Designing an antibody against a bacterial pyridoxamine 5'-phosphate oxidase domain

The surface this antibody covers has two parts: a patch of aromatic and aliphatic side chains, and a loop running into a helix rich in arginine and lysine. Both belong to a bacterial pyridoxamine 5'-phosphate oxidase N-terminal domain-containing protein. The binder is an Fv with a heavy chain (HC) and a light chain (LC), each numbered sequentially. All structures and changes in binding here are computed by a model that judges predicted interfaces, and none is measured.

Target: MAQLTPGDVELLTGPHYATVVTLNPDGTPHATVTWIDAEDGHVLVNTAEGRRKARNLRRDPRAAVLVQADPYRWISITGTAVAAETGPVAEAHIDALSRRYDGRPWTPVDGQVRVRFRIRPDRIVRYG

Starting design: VH: EVQLVESGGGLVQPGGSLRLSCAASGFNLIIYPMHWVRQAPGKGLEWVASILPYFASTSYADSVKGRFTISADTSKNTAYLQMNSLRAEDTAVYYCARDEDDYLEYWGQGTLVTVSS VL: DIQMTQSPSSLSASVGDRVTITCRASQSIDDDLAWYQQKPGKAPKLLIYSAYILYSGVPSRFSGSRSGTDFTLTISSLQPEDFATYYCQQNYDGRATFGQGTKVEIK

Modelled complex:
Amino acid sequence: MAQLTPGDVELLTGPHYATVVTLNPDGTPHATVTWIDAEDGHVLVNTAEGRRKARNLRRDPRAAVLVQADPYRWISITGTAVAAETGPVAEAHIDALSRRYDGRPWTPVDGQVRVRFRIRPDRIVRYG
Amino acid sequence: EVQLVESGGGLVQPGGSLRLSCAASGFNLIIYPMHWVRQAPGKGLEWVASILPYFASTSYADSVKGRFTISADTSKNTAYLQMNSLRAEDTAVYYCARDEDDYLEYWGQGTLVTVSS
Amino acid sequence: DIQMTQSPSSLSASVGDRVTITCRASQSIDDDLAWYQQKPGKAPKLLIYSAYILYSGVPSRFSGSRSGTDFTLTISSLQPEDFATYYCQQNYDGRATFGQGTKVEIK
Repeated sequence: MAQLTPGDVELLTGPHYATVVTLNPDGTPHATVTWIDAEDGHVLVNTAEGRRKARNLRRDPRAAVLVQADPYRWISITGTAVAAETGPVAEAHIDALSRRYDGRPWTPVDGQVRVRFRIRPDRIVRYG
Repeated sequence: EVQLVESGGGLVQPGGSLRLSCAASGFNLIIYPMHWVRQAPGKGLEWVASILPYFASTSYADSVKGRFTISADTSKNTAYLQMNSLRAEDTAVYYCARDEDDYLEYWGQGTLVTVSS
Repeated sequence: DIQMTQSPSSLSASVGDRVTITCRASQSIDDDLAWYQQKPGKAPKLLIYSAYILYSGVPSRFSGSRSGTDFTLTISSLQPEDFATYYCQQNYDGRATFGQGTKVEIK
């Protein structure tokens, strides 16, 4: 059982981008670079319904998350998506992320449904 | 507001070179795959190249491989397409587009490249 | 490489007609297919992504469907602003391959 340390949370809640890996139907990996967050010992990924990572996680909850401050300071998390949250909580979360990463509020996209996945850490590898 | 503005098109002789720019505003391009898509006069859309700036990872259509180079400068929030050894069949309007997880949500207005003697 | 075969290459229709356009992928691409509308002199506009999902601001008369490797764009009741060229596009392999396009013309 793996738990996020305060140092892990600092990386996940800072300005660093994450690589998020999910599994395609054929088992091949799908990797994207995205905003990341942490709350209550979970990694949070916010995306939109219908996107590849959302479709992948709803079918197969296994994920990997890599966050690096630089080549000599990073964490790699193997985890399991345990919740998919929509509605006001997901909208508030993407707005908070937009302010952290881009310095501006999120502009809602009409017809888009935001979803926030909660990923339980199962294994963590750290460097630095 | 997300915007993409292409520039650098023009008239060039066969064998010549041009560099196209795609200036992005309203977002940081570093995490978004950026694409160049071209359209020859009266023809359909043809994908040319892509880059994910965060990793500088690139991909090219076979028709341009070895002649074109896609790049990005994150400090200028701009993607580039260096086109060398230009041929008449490269004559097209060149669009840049932002990829969001498998689809091209935002497009620039396009810039015309004409390769002619 | 993944090939996208789009049909028909053109069609003539009247306002109010139901229009269907098809694309076939040369291999499975899951739901990784988008539809675009392009008017002369303009950049393409995204209509549908993930085979089924209507993009923001797109009228509900547009819809997408899939059967295996066959994908369909339907316009339930054609409007004057819908006369344009339509393209399908896959991005399953990161190469963003387009179909050859379907021109929808006024009859």

At the start, HC Ile30, Ile31, Tyr54 and Phe55 cover the patch formed by target Tyr17 and Val33. Acidic residues from both chains face the basic stretch of target Arg51, Arg52, Lys53 and Arg55. Each design is made from and compared with the baseline, the best design so far.

Problem 1. HC Tyr54, in CDR-H2, rests against target Tyr17 and Val33. What does Tyr54His do?

Solution. The design comes out far behind in the prediction and is dropped. It has no reliable pose, so its contacts are unknown. A smaller, more polar ring may cover this hydrophobic patch poorly.

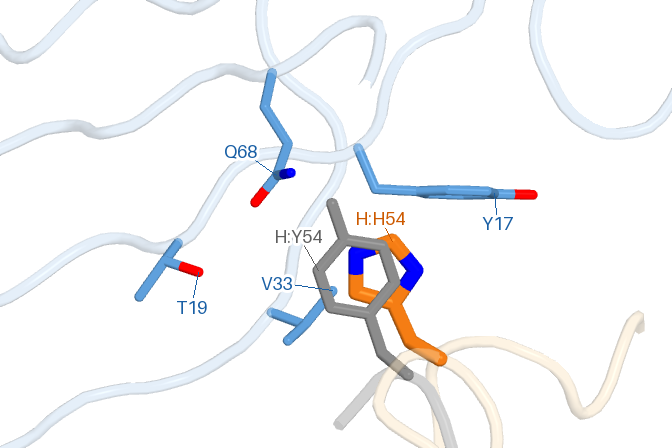
HC Tyr54His near target Tyr17 and Val33, with the old side chain gray, the new one orange and target residues blue. Dashes in these pictures mark polar contacts in a single prediction; the text counts only contacts that most of the models share.

Problem 2. HC Asp101, in CDR-H3, lies against target Arg51 and Arg52, hydrogen bonds to the backbone of Arg52 and Lys53, and forms a salt bridge with Lys53. How does Asp101Arg fare?

Solution. It falls far behind in the prediction, and aspartate stays. The model cannot place this binder with confidence. A long, positive side chain is probably both crowded and repelled among these basic residues.

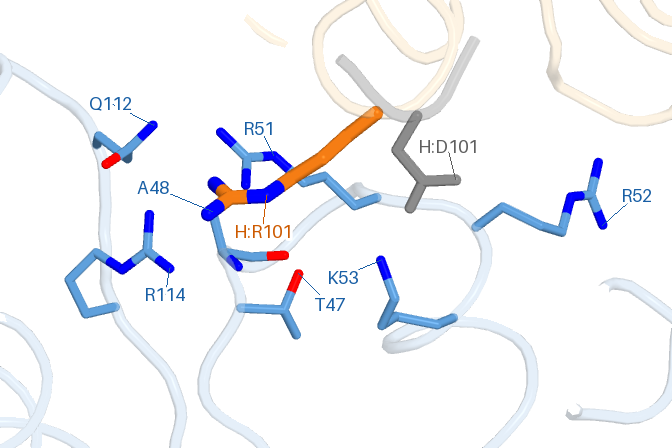
HC Asp101Arg laid onto the earlier pose, beside target Arg51, Arg52 and Lys53.

Problem 3. HC Phe55 touches target Val33. What follows from adding a hydroxyl with Phe55Tyr?

Solution. This design comes out ahead in the prediction and becomes the baseline. The ring still meets Val33, and the residue now hydrogen bonds to target Thr19. Elsewhere, LC Ser50 gains contact with target Arg55. The likely benefit is a polar bond added at no cost in packing.

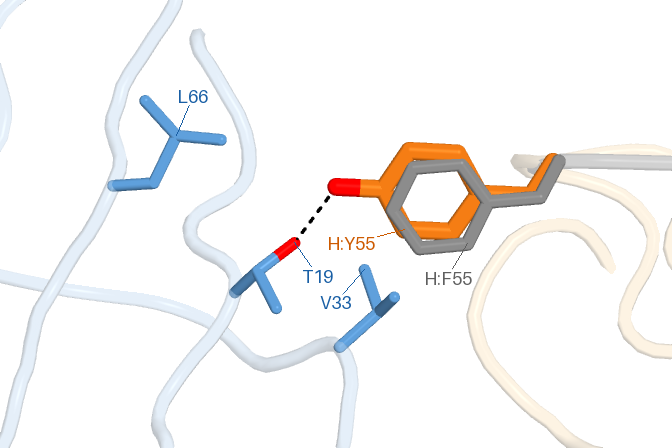
HC Phe55Tyr with target Thr19, Val33 and Leu66.

Problem 4. HC Ile30 contacts target Tyr17, while HC Glu100 and Glu105 form salt bridges with target Arg51. What is the effect of HC Ile30Asp/Glu100Trp/Glu105Gln?

Solution. The prediction puts it far behind, and the baseline stands. No dependable pose emerges. Removing two charge partners of Arg51 could hurt, as could placing a charge beside Tyr17, but the effects cannot be separated.

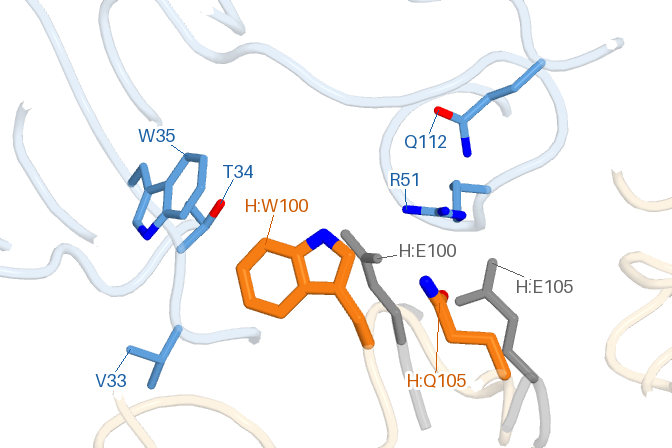
HC Glu100Trp/Glu105Gln with target Trp35 and Arg51.

Problem 5. HC Phe27, in CDR-H1, only grazes target Arg104. Does Phe27Asn matter?

Solution. It comes out far behind in the prediction and is discarded. Asparagine brushes target Asp102 and Arg104, and HC Asp101 loses its hydrogen bond to the backbone of target Lys53. The local contacts hardly explain so large a loss. Phenylalanine here commonly supports the fold of CDR-H1, so the cause may lie within the antibody.

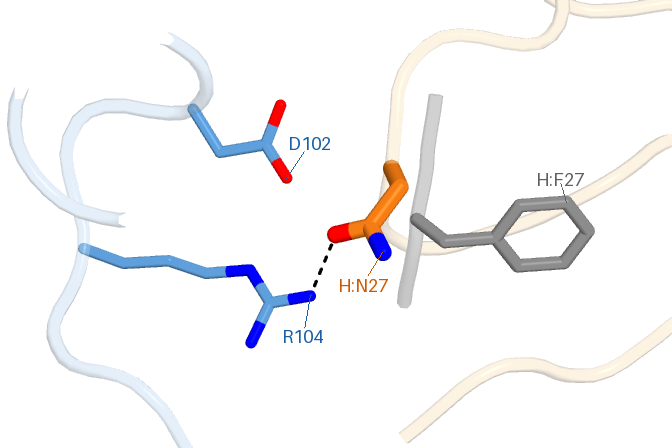
HC Phe27Asn near target Asp102 and Arg104.

Problem 6. HC Ile31 nestles among target Tyr17, Val33 and Trp35. Where does Ile31Asn land?

Solution. It lands far behind in the prediction, so isoleucine remains. The pose is uncertain, but the two side chains are similar in size, which suggests that a polar amide is unwelcome among these nonpolar neighbors.

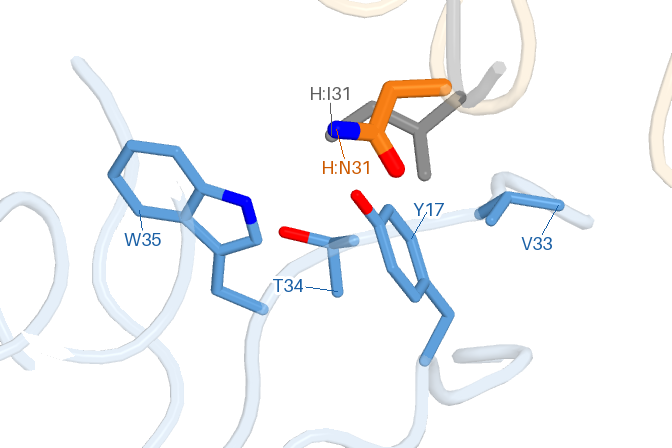
HC Ile31Asn among target Tyr17, Val33 and Trp35.

Problem 7. HC Tyr55 contacts target Thr19 and Val33, HC Tyr103 has no consistent partner in this baseline, and LC Tyr92 hydrogen bonds to target Asp26. What comes of HC Tyr55Phe/Tyr103Met with LC Tyr92Ile?

Solution. The combination comes out behind in the prediction and is not kept. Methionine reaches target Arg51, but the bonds to Thr19 and Asp26 disappear, as does the contact between LC Ser50 and target Arg55. Undoing the earlier gain at HC position 55 probably contributes.

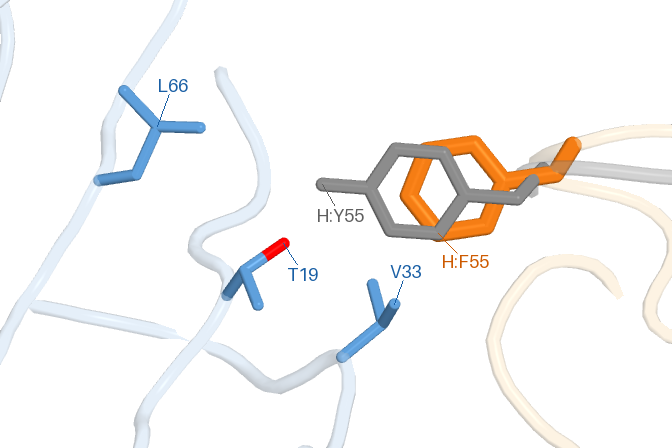
HC Tyr55Phe beside target Thr19 and Val33.

Problem 8. HC Ile30 and Tyr54 lie on target Tyr17, with Tyr54 also on Val33, and HC Asp102 forms a salt bridge with target Arg52. How does HC Ile30Ala/Tyr54Trp/Asp102Arg compare?

Solution. In the prediction it is far behind, leaving the baseline unchanged. Without a trustworthy pose, either the reshaped hydrophobic contact or the reversed charge facing Arg52 could be responsible.

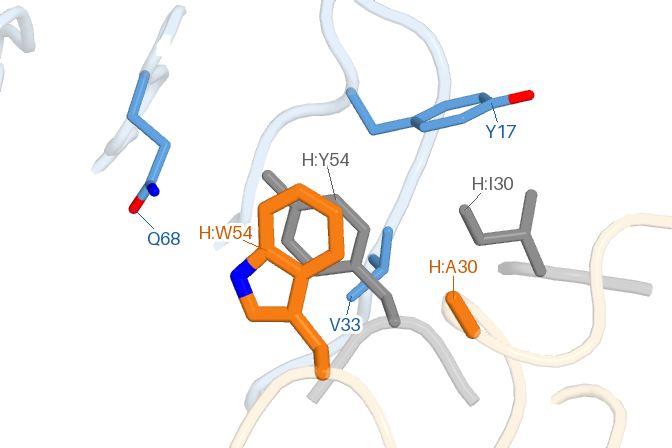
HC Ile30Ala/Tyr54Trp with target Tyr17, Val33 and Gln68.

Problem 9. HC Ile31 and Tyr54 share target Tyr17 and Val33, Ile31 also meets Trp35, and LC Ser56 hydrogen bonds to the backbone of target Asp110. What happens with HC Ile31Leu/Tyr54Trp and LC Ser56Thr?

Solution. The design comes out far behind in the prediction and is set aside. Its placement is unreliable. Each substitution preserves chemical class, so shape may matter as well as hydrophobicity, though no single change can be blamed.

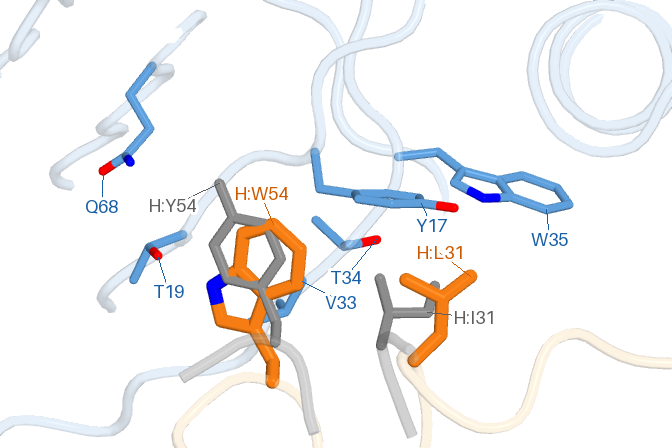
HC Ile31Leu/Tyr54Trp with target Tyr17, Val33 and Trp35.

Problem 10. HC Tyr103, in CDR-H3, makes no lasting contact with the target. What does Tyr103Ser change?

Solution. It comes out about level in the prediction, and the baseline keeps tyrosine. Serine skims target Arg51, HC Glu100 gains a backbone hydrogen bond to that arginine, and LC Ser50 loses contact with target Arg55. The ring appears dispensable.

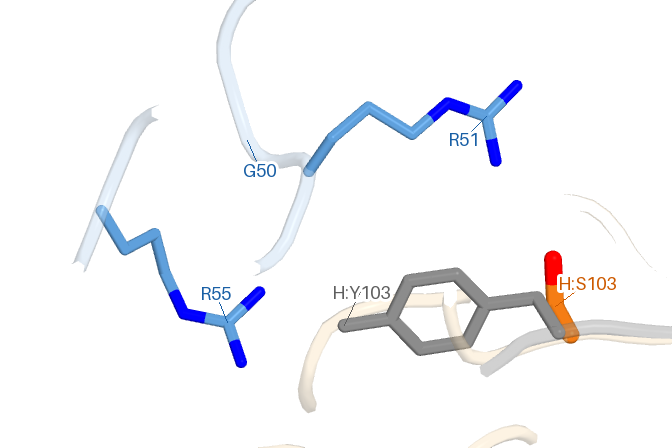
HC Tyr103Ser near target Gly50, Arg51 and Arg55.

Problem 11. Starting from the same unengaged HC Tyr103, how does Tyr103Val do?

Solution. Valine comes out ahead in the prediction and is carried forward. It sits against target Arg51, and its compact nonpolar side chain may suit the arginine's hydrocarbon stem. Methionine also reaches Arg51 in Problem 7, but other substitutions obscure its effect.

Nearby shifts may contribute too. HC Glu100 trades packing against Arg51 for a backbone hydrogen bond, HC Asp101 settles against target Lys53, LC Asp31 replaces LC Ser50 against target Arg55, and LC Tyr49 leaves target Gly50.

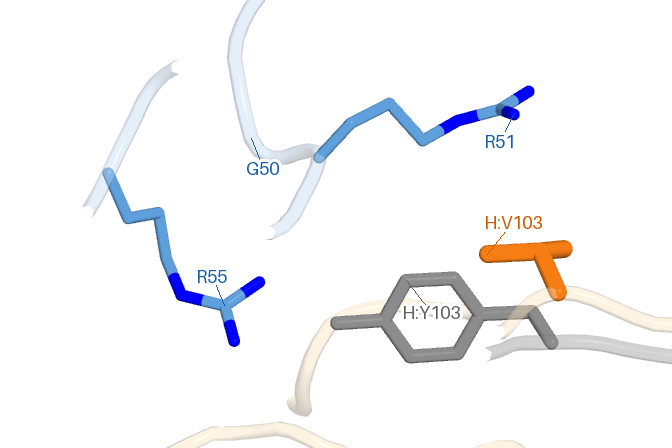
HC Tyr103Val near target Gly50, Arg51 and Arg55.

Problem 12. HC Tyr54 still covers target Tyr17 and Val33. What does Tyr54His do on this baseline?

Solution. Again it comes out far behind in the prediction, and tyrosine stays. This time the model places histidine against both target residues. The partners alone do not explain the loss, which may reflect the ring's size or polarity.

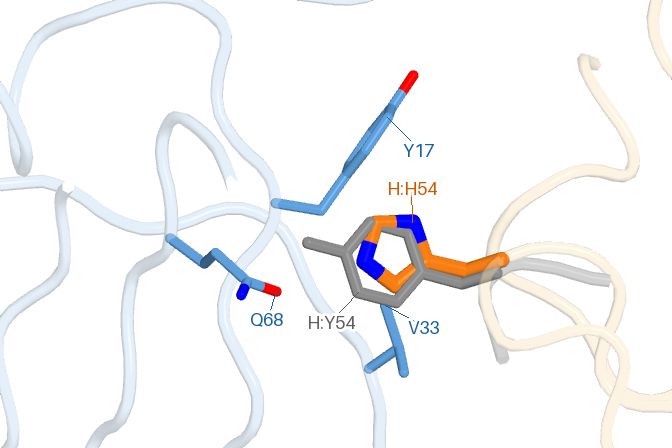
HC Tyr54His with target Tyr17, Val33 and Gln68.

Problem 13. HC Ile30 leans on target Tyr17. What is the result of Ile30Ser?

Solution. The prediction leaves it far behind, and it is dropped. Serine still touches Tyr17, but HC Asn28 loses its hydrogen bond to target Asp102, and HC Leu52 parts from target Val33. Isoleucine's nonpolar bulk probably both covers the ring and steadies neighboring contacts.

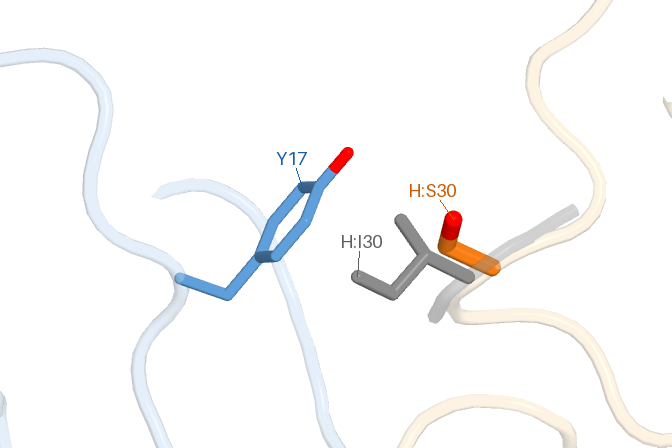
HC Ile30Ser beside target Tyr17.

Problem 14. HC Tyr54 meets target Tyr17 and Val33, HC Glu100 holds target Arg51 by a salt bridge and a backbone hydrogen bond, and LC Ser56 bonds to the backbone of target Asp110. How does HC Tyr54Val/Glu100Asp with LC Ser56Trp fare?

Solution. It comes out behind in the prediction, so the baseline holds. Valine reaches only Val33, aspartate keeps only the salt bridge, and tryptophan retains Asp110 while adding target Gly111. LC Asp31 gains a salt bridge with target Arg55, but HC Ile31, Leu52 and Tyr55 lose target Trp35, Val33 and Thr19, respectively. Losses around the hydrophobic patch seem to outweigh the LC gains.

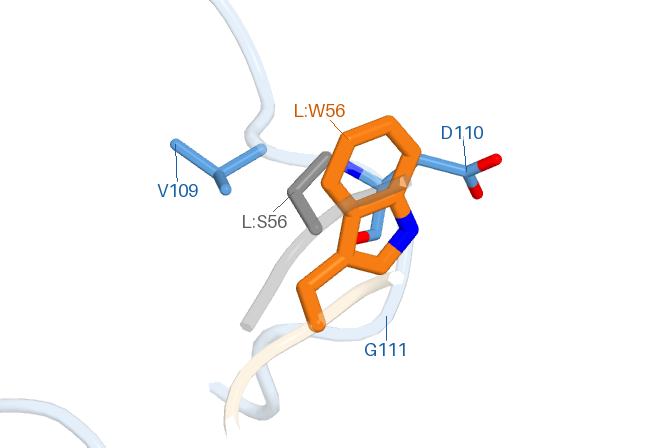
LC Ser56Trp with target Val109, Asp110 and Gly111.

Problem 15. HC Asp101 fits against target Arg51, Arg52 and Lys53, bonding to the backbone of the latter two and pairing with the lysine's charge. What does the neutral substitution Asp101Asn do?

Solution. The design falls behind in the prediction, and aspartate is retained. Asparagine touches Arg51 and hydrogen bonds to Lys53, but lacks the salt bridge and both backbone bonds. At target Arg52, LC Asn91 gains a backbone hydrogen bond while LC Tyr92 loses its packing. Since size is nearly unchanged, the missing charge is the likely cause.

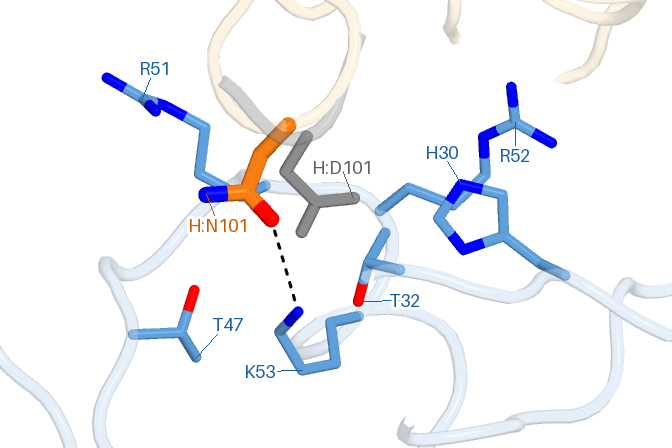
HC Asp101Asn with target Arg51, Arg52 and Lys53.

Problem 16. HC Ile30 contacts target Tyr17, the framework residue LC Tyr49 contacts target Arg51, and LC Ile53 contacts target Gly50. Where does HC Ile30Glu with LC Tyr49Gln/Ile53Gln stand?

Solution. It stands far behind in the prediction and is discarded. Glutamate stays on Tyr17, but both glutamines make only faint contact. HC Asn28 switches its hydrogen bond from target Asp102 to Tyr17, and HC Leu52 and Asp101 lose some packing. Replacing three largely nonpolar side chains with polar ones plausibly loosens the fit, though their shares are unknown.

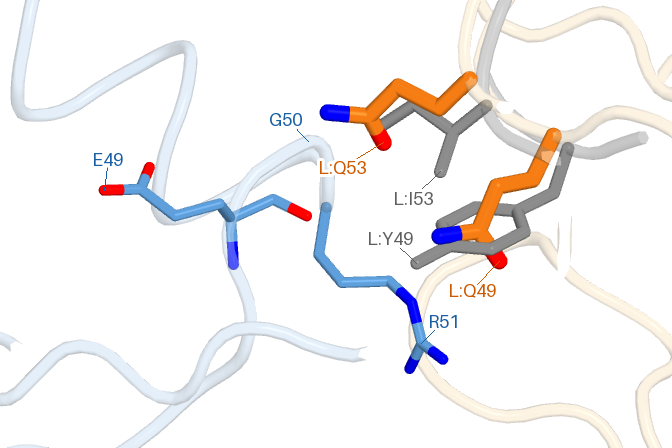
LC Tyr49Gln/Ile53Gln with target Glu49, Gly50 and Arg51.

Problem 17. HC Asp102 hydrogen bonds to target His30 and forms a salt bridge with target Arg52. LC Asp31 touches target Arg55, and LC Tyr92 meets Arg52 through packing and a backbone hydrogen bond. What comes of HC Asp102Glu with LC Asp31Tyr/Tyr92Trp?

Solution. The design comes out ahead in the prediction and becomes the baseline. Glutamate keeps the His30 bond and lies against Arg52 without the salt bridge. Tyrosine rests on Arg55, and tryptophan keeps both Arg52 contacts while adding target Asn24. HC Asp101 gains a bond to target Thr47 and loses one to the Arg52 backbone, HC Glu100 loses its salt bridge, and HC Leu52 leaves target Val33. Broad aromatic faces against the arginines may explain the gain, but no substitution is tested alone.

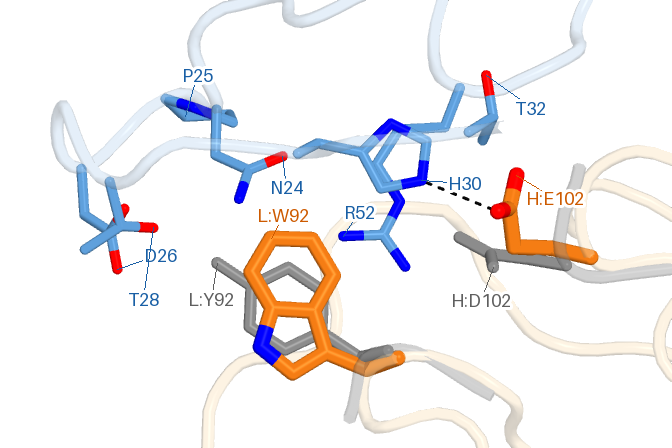
LC Tyr92Trp and HC Asp102Glu with target Asn24, His30 and Arg52.

The best design overall carries HC Phe55Tyr/Asp102Glu/Tyr103Val and LC Asp31Tyr/Tyr92Trp. It comes out far ahead of the starting design in the prediction.

Final design: VH: EVQLVESGGGLVQPGGSLRLSCAASGFNLIIYPMHWVRQAPGKGLEWVASILPYYASTSYADSVKGRFTISADTSKNTAYLQMNSLRAEDTAVYYCARDEDEVLEYWGQGTLVTVSS VL: DIQMTQSPSSLSASVGDRVTITCRASQSIDYDLAWYQQKPGKAPKLLIYSAYILYSGVPSRFSGSRSGTDFTLTISSLQPEDFATYYCQQNWDGRATFGQGTKVEIK

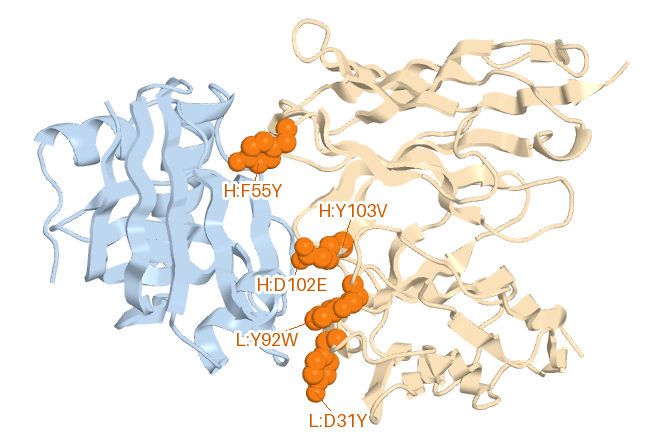
The whole final complex, with the target pale blue, the binder pale orange and side chains that differ from the start as orange spheres.

Over target Tyr17, Val33 and Trp35, the predictions favor a closely fitted hydrophobic cover: isoleucine at HC 30 and 31, tyrosine at HC 54, and a tyrosine at HC 55 that also bonds to target Thr19. They favor keeping HC Phe27 as well, despite its scant contact.

Along the basic stretch, they favor aspartate at HC 101 facing target Lys53 and valine at HC 103 against target Arg51. Glutamate at HC 102 and aromatic rings at LC 31 and 92 are favored as a group. LC Asp30 and Asp32 supply modelled salt bridges, though neither is varied. The changes to avoid, by these predictions, are making the hydrophobic cover smaller or more polar, and removing or reversing the charge at HC 101.